# Reading a nanobody interface on a Weissella DUF1617 protein

The surface this nanobody covers is mostly helical, with a loop alongside, and it mixes hydrophobic, polar and charged side chains. It belongs to a DUF1617 family protein from Weissella.

Target sequence: MKLKNYQIYMIGNYLQSLTLPAQVSRAKSKLIAKMNDVLRDQHDDEQELLNQFNATKTDQGWDFGTVENKQAYEVELDKLKSEIVVISISEYPTLEQALKDYFKTYDGDIAPEYADVFDAFYDALEIEENEEN

Starting nanobody: QLQLQESGPGLVKPSETLSLTCTVSGGSISNFGYTWSWIRQPPGKGLEWIGHIVVGVYTDYNPSLENRVTISVDTSKNQFSLKLSSVTAADTAVYYCARGDAFGLAEGSYDYRGQGTLVTVSS

Predicted complex (target, then binder):
Amino acid sequence: MKLKNYQIYMIGNYLQSLTLPAQVSRAKSKLIAKMNDVLRDQHDDEQELLNQFNATKTDQGWDFGTVENKQAYEVELDKLKSEIVVISISEYPTLEQALKDYFKTYDGDIAPEYADVFDAFYDALEIEENEEN
Amino acid sequence: QLQLQESGPGLVKPSETLSLTCTVSGGSISNFGYTWSWIRQPPGKGLEWIGHIVVGVYTDYNPSLENRVTISVDTSKNQFSLKLSSVTAADTAVYYCARGDAFGLAEGSYDYRGQGTLVTVSS
Repeated sequence: MKLKNYQIYMIGNYLQSLTLPAQVSRAKSKLIAKMNDVLRDQHDDEQELLNQFNATKTDQGWDFGTVENKQAYEVELDKLKSEIVVISISEYPTLEQALKDYFKTYDGDIAPEYADVFDAFYDALEIEENEEN
Repeated sequence: QLQLQESGPGLVKPSETLSLTCTVSGGSISNFGYTWSWIRQPPGKGLEWIGHIVVGVYTDYNPSLENRVTISVDTSKNQFSLKLSSVTAADTAVYYCARGDAFGLAEGSYDYRGQGTLVTVSS
């Protein structure tokens, strides 16, 4: 699955809101574990970026020395959160297929706040409806 | 409407462990992408970040405190906790728990914060 860094936590929250059949729930748990790895990598990347901008931890958060340096950091942080990440549970092929099969025919109601998240998740699953020959 | 409430002893003896609990209501502590933080304000000083946890992912501590601090989570009670060992009078402060965005731009920016609880370290 190819997703933007920002989408990871929205998709994770959506998946945690669902009541799922046992095998699909197991697939979700494996996917959530992969998403946790991505969040850790995002954290490490942000810490490195703070170091590159000479940010100093204080009792008020991070001190950048100048407003200009903080603004430059914020530009780079926006780039970081727009990066594409790859998430896969393909080492669990039965669980991955159970997840794809469940969402292939999913016709439940989607709350408006989850509409864009659901579309991104569905597309990222790469469900091939006409290629199972 | 998420709410956070600090609880724990208001008086701790020097060299003992300060222990506080934050109870979260109106939302789940297990939701993705949030930091759950402890901050404090010593009398007459500014706010000091103690540490935070992203549930199931990582924990970060203020480098000046990291050898004395532990943050933990009890998802069954929707709570997270602070333990600060070997306290001195310098640890006297109002302690707050707070939620922030784990991916966000605004470090130290919290969208929900508790009312705070005073902890006094005294003999």

Every structure and binding effect here comes from computation, and none has been measured. Numbering runs sequentially along each chain and follows no antibody scheme. Each round makes replacements in the parent sequence, the best design so far.

## Round 1: Y34F

Q: Binder Y34, in CDR1, has no lasting target contact. Would a Y34F variant bind better or worse than the parent sequence?

A: Neither; predicted binding is about the same. F34 only grazes target N13, so the lost hydroxyl seems unimportant. Y34 stays.

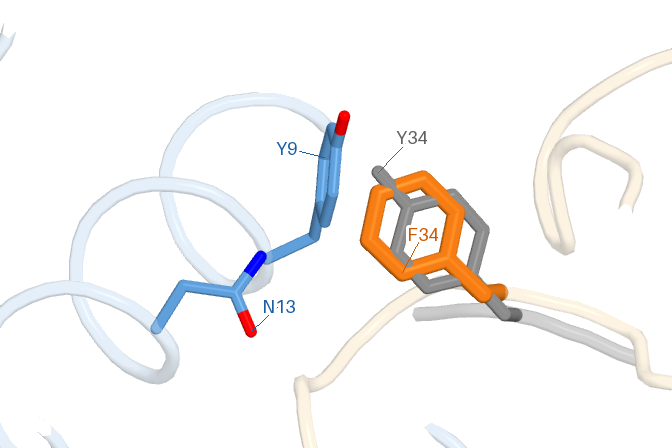
Y34F near target Y9 and N13, with the old side chain gray, the new one orange and target residues blue. Only one of the repeated predictions is pictured each time, with dashes for its possible hydrogen bonds; the text goes by what most predictions agree on, which may be fewer bonds.

## Round 2: V57Y and L105F

Q: Binder V57, in CDR2, rests against target N36, L39 and R40, with a backbone hydrogen bond to R40. Binder L105, in CDR3, meets target L77. Do V57Y and L105F disrupt association?

A: Yes, predicted association weakens, and both are dropped. The variant cannot be placed reliably on the target. The larger rings may crowd the interface, but neither can be blamed individually.

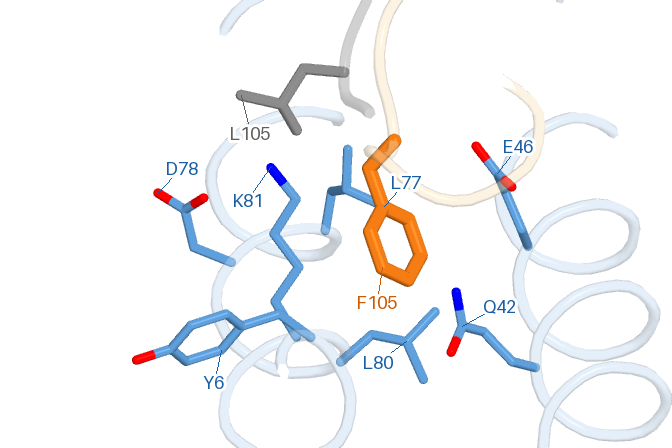
L105F with target residues including E46, L77 and K81.

## Round 3: D60S and E107F

Q: Binder D60, in CDR2, hydrogen-bonds to target H43, while binder E107, in CDR3, has no consistent partner. How do D60S and E107F alter recognition?

A: Predicted recognition is essentially unchanged, and neither is kept. S60 brushes target H43 and Q47, and F107 skims target Q60 and G61, probably burying little of its ring.

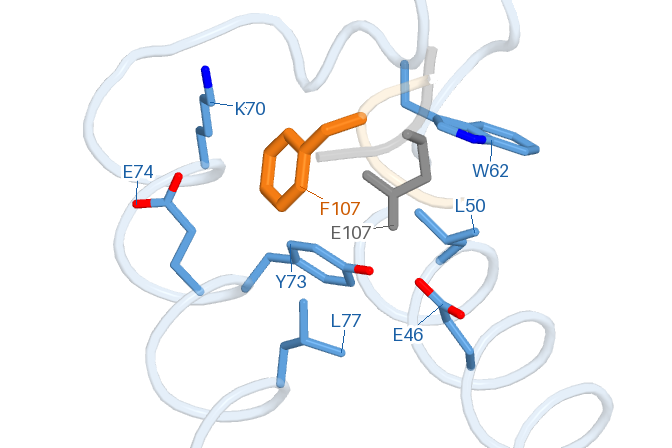
E107F with target residues including W62, K70 and Y73.

## Round 4: G108R

Q: Binder G108, in CDR3, makes no persistent target contact. Is G108R a gain-of-affinity replacement?

A: Yes, predicted affinity improves, and G108R enters the parent sequence. R108 lies against Q60 and G61 of the target loop, plausibly giving support that glycine cannot. Binder N31 now meets target N13, binder L47 gains a backbone hydrogen bond to target Q60, and binder D60 trades its bond to target H43 for a salt bridge with K57.

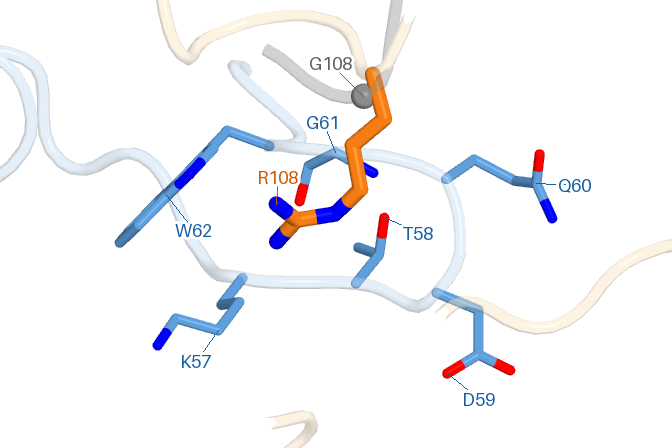
G108R beside target residues K57 through W62.

## Round 5: G56S

Q: Binder G56, in CDR2, makes a backbone hydrogen bond to target R40. Does G56S reduce binding?

A: No, predicted binding holds. Serine preserves the bond, as is reasonable for a main-chain interaction. G56 stays.

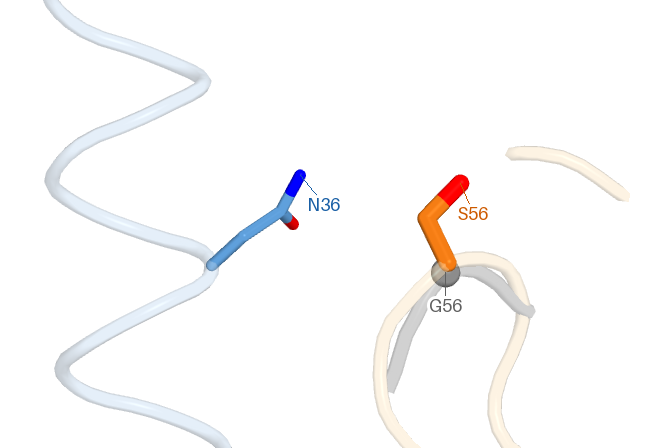
G56S beside target N36.

## Round 6: R108L

Q: Binder R108 lies against target Q60 and G61. Does R108L compromise binding?

A: No, modelled binding is intact. L108 still meets target G61, suggesting that positive charge is unnecessary here. Elsewhere, binder F32 gains contact with target I8 and N36, and binder D60 returns from target K57 to H43. R108 stays.

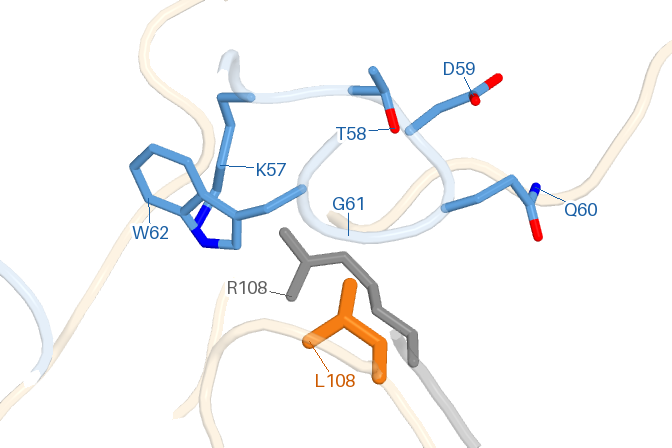
R108L beside target residues K57 through W62.

## Round 7: R108N

Q: R108N puts a short amide where the binder's arginine meets target Q60 and G61. Would this variant bind more or less tightly than the parent sequence?

A: Neither; binding is predicted to be about the same. N108 lightly touches target Q60, G61 and W62, so modest contact with this stretch may suffice in this parent sequence. R108 stays.

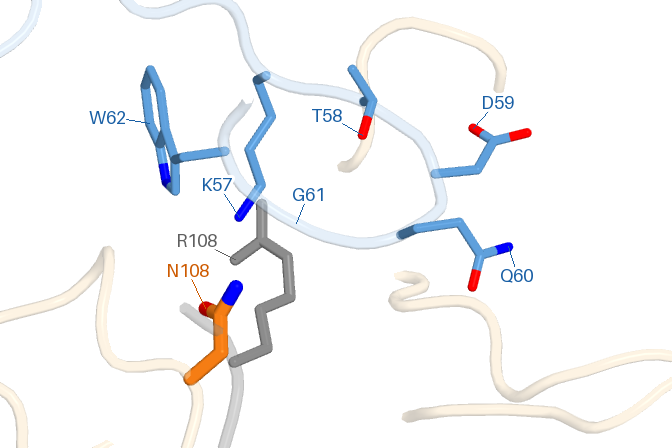
R108N beside target residues K57 through W62.

## Round 8: F103M

Q: Binder F103, in CDR3, contacts target Y9, Q42, L77 and K81. Does F103M disrupt association?

A: No, computed association is unaffected. Methionine still touches target Q42 and K81, and the ring appears dispensable. The parent sequence keeps F103.

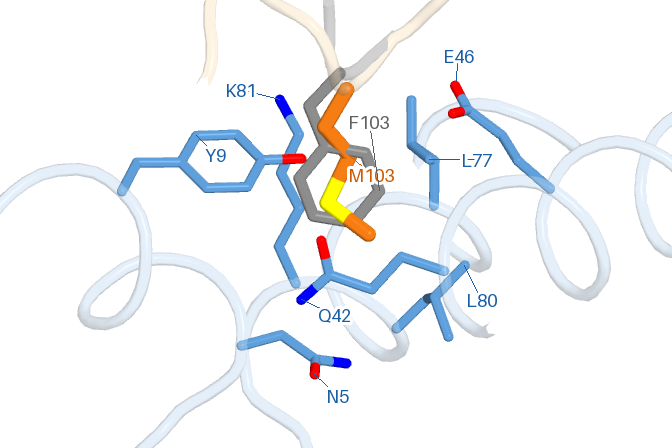
F103M with target residues including Y9, Q42, L77 and K81.

## Round 9: V54F

Q: Binder V54, in CDR2, has no regular partner on the target. How does V54F alter recognition?

A: Predicted recognition improves greatly, and V54F is carried forward. The ring reaches target Y9 and L39, probably filling hydrophobic space that valine leaves open.

Other contacts shift too. Binder F32 now reaches target I8, binder S30 gains a backbone hydrogen bond to target Q16, and binder D60 switches from target K57 to H43. The interactions that binder N31 and L47 acquire with G108R fall away.

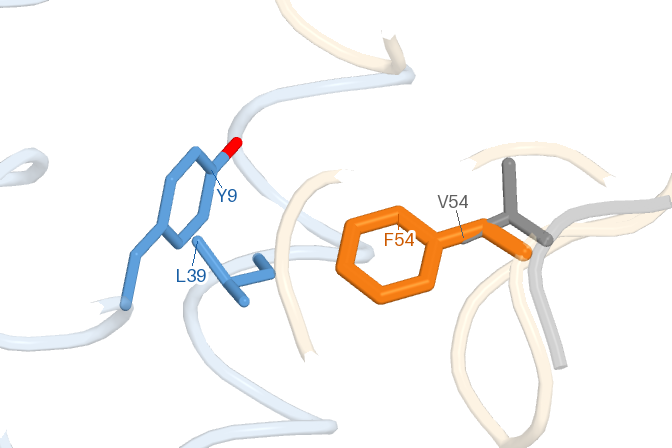
V54F with target Y9 and L39.

## Round 10: F32A

Q: Binder F32, in CDR1, nestles among target I8, Y9, I32, M35 and L39, with a backbone hydrogen bond to N13. Is F32A a gain-of-affinity replacement?

A: No, predicted affinity falls sharply, so F32 stays. Alanine keeps the backbone bond but packs only against target Y9. A methyl group probably leaves much of this hydrophobic patch uncovered. Hydrogen bonds from binder S30, D60 and A106 also disappear.

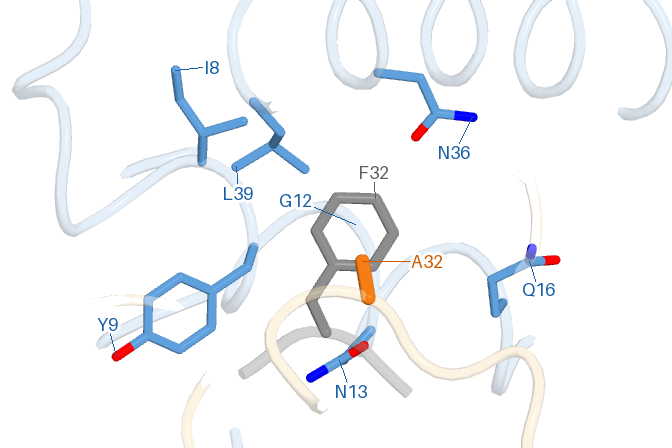
F32A with target residues including I8, Y9, N13 and L39.

## Round 11: N31Y and Y58R

Q: Binder N31, in CDR1, grazes target N13, and binder Y58, in CDR2, leans on target H43. Do N31Y and Y58R reduce binding?

A: Yes, predicted binding drops steeply, and both are discarded. No trustworthy bound arrangement emerges, so contacts cannot explain the loss, and either replacement could be responsible.

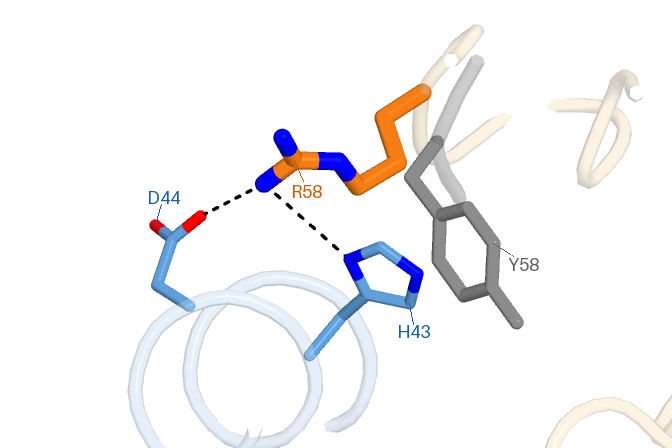
Y58R with target H43 and D44.

## Round 12: R108T

Q: Binder R108 now lies along target Q60 and G61, hydrogen-bonds to the backbone of T58 and G61, and pairs its own backbone with that of Q60. Does R108T compromise binding?

A: Yes, predicted binding is severely compromised, and R108 stays. T108 merely brushes target K57, and binder A106 loses its backbone pairing with target W62.

Lost charge alone is an unlikely cause, given the results with leucine and asparagine. Both still reach target G61, whereas threonine, branched close to its backbone, may unsettle the pairing of the loops. Those earlier variants lack F54, however, so the comparison is imperfect.

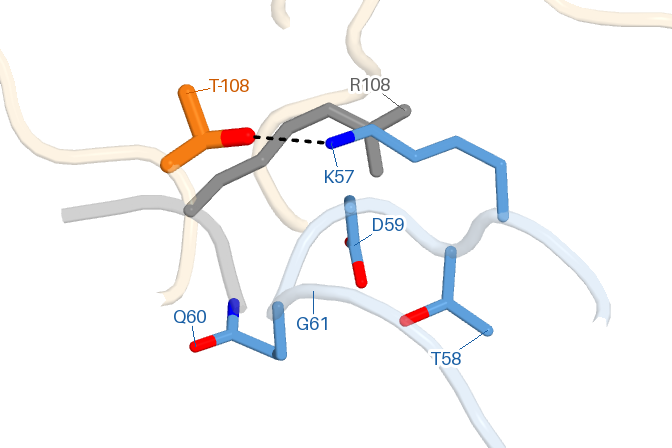
R108T beside target residues K57 through G61.

## Round 13: A102E and L105V

Q: In CDR3, binder A102 has no stable contact. Binder L105 now sits against target H43, E46 and L50, with a backbone hydrogen bond to W62. Would a variant carrying A102E and L105V hold the target more or less firmly than the parent sequence does?

A: Neither; predicted binding is about the same, and the pair is not kept. E102 approaches the similarly negative target E46, while V105 meets target Y73. The contacts do not explain why this apparent repulsion is tolerated.

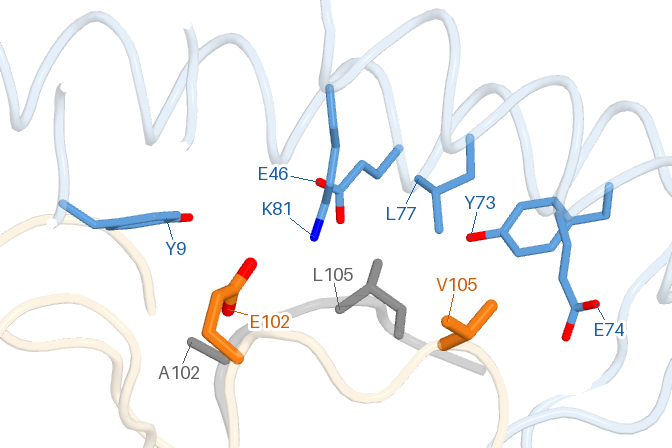
L105V and A102E, with the old binder laid onto the new pose, near target E46, Y73 and L77.

## Round 14: F103T and G104R

Q: Binder F103 rests on target Y9 and K81, and its CDR3 neighbour G104 skims target E46, L77 and K81. Do F103T and G104R disrupt association?

A: No, predicted association strengthens, and both join the parent sequence. T103 stays against target Y9 and makes a backbone hydrogen bond to K81, while R104 forms a salt bridge with target D78. Pairing opposite charges is a plausible contributor, but neither replacement is tested alone.

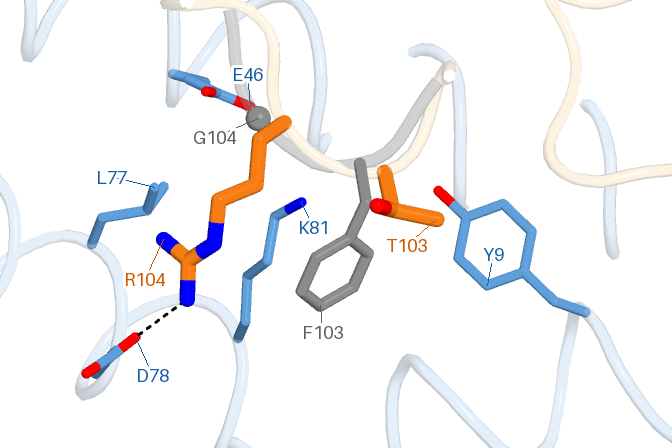
F103T and G104R with target Y9, E46, L77, D78 and K81.

## Round 15: F32L

Q: Binder F32 covers target I8, Y9, G12, I32, M35 and L39, with a backbone hydrogen bond to N13. How does F32L alter recognition?

A: Predicted recognition is about the same, and F32 stays. Leucine retains contact with target Y9 and G12, as well as the backbone bond. Despite its shorter reach, it apparently supplies enough hydrophobic bulk where alanine does not.

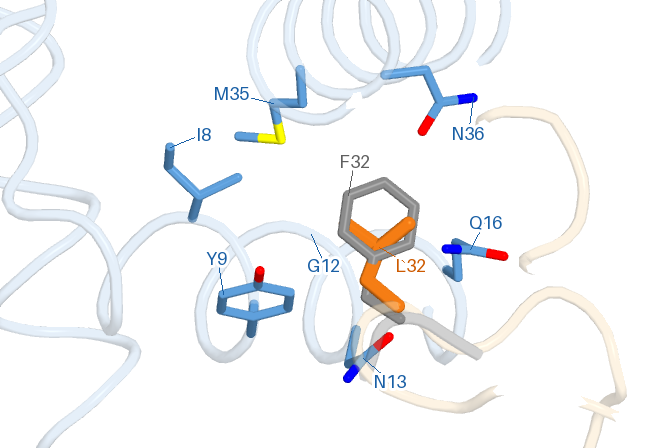
F32L with target residues including I8, Y9, G12 and N13.

## The resulting design

The best design carries V54F, F103T, G104R and G108R, and is predicted to bind far better than the starting nanobody.

Final sequence: QLQLQESGPGLVKPSETLSLTCTVSGGSISNFGYTWSWIRQPPGKGLEWIGHIFVGVYTDYNPSLENRVTISVDTSKNQFSLKLSSVTAADTAVYYCARGDATRLAERSYDYRGQGTLVTVSS

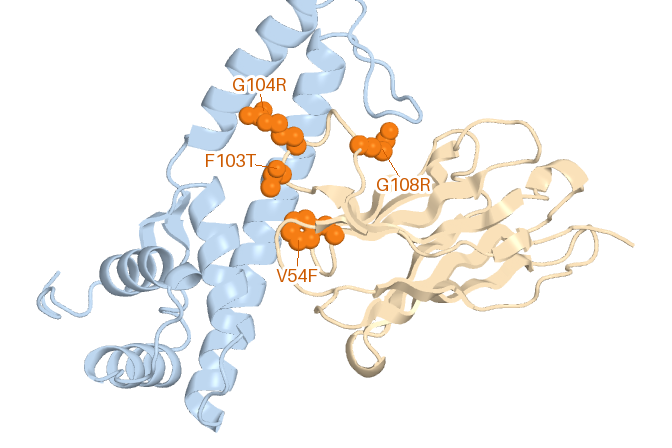
The final complex, with the target pale blue, the binder pale orange and side chains that differ from the start as orange spheres.

## What this target wants from a binder

The predictions favor substantial hydrophobic side chains over the patch around target Y9 and L39: phenylalanine at binder position 54, and phenylalanine or leucine at 32.

At the target loop, they favor a side chain at binder position 108 that reaches target G61, along with backbone pairing between binder A106 and target W62. Arginine serves well, and leucine and asparagine match it in a parent sequence lacking F54. Binder T103 and R104 are favored together, with the arginine facing target D78.

Binder V57, Y58 and L105 also line the modelled interface, although their individual importance is unresolved. The predictions argue against alanine at binder position 32, threonine at 108, and the combinations V57Y with L105F and N31Y with Y58R.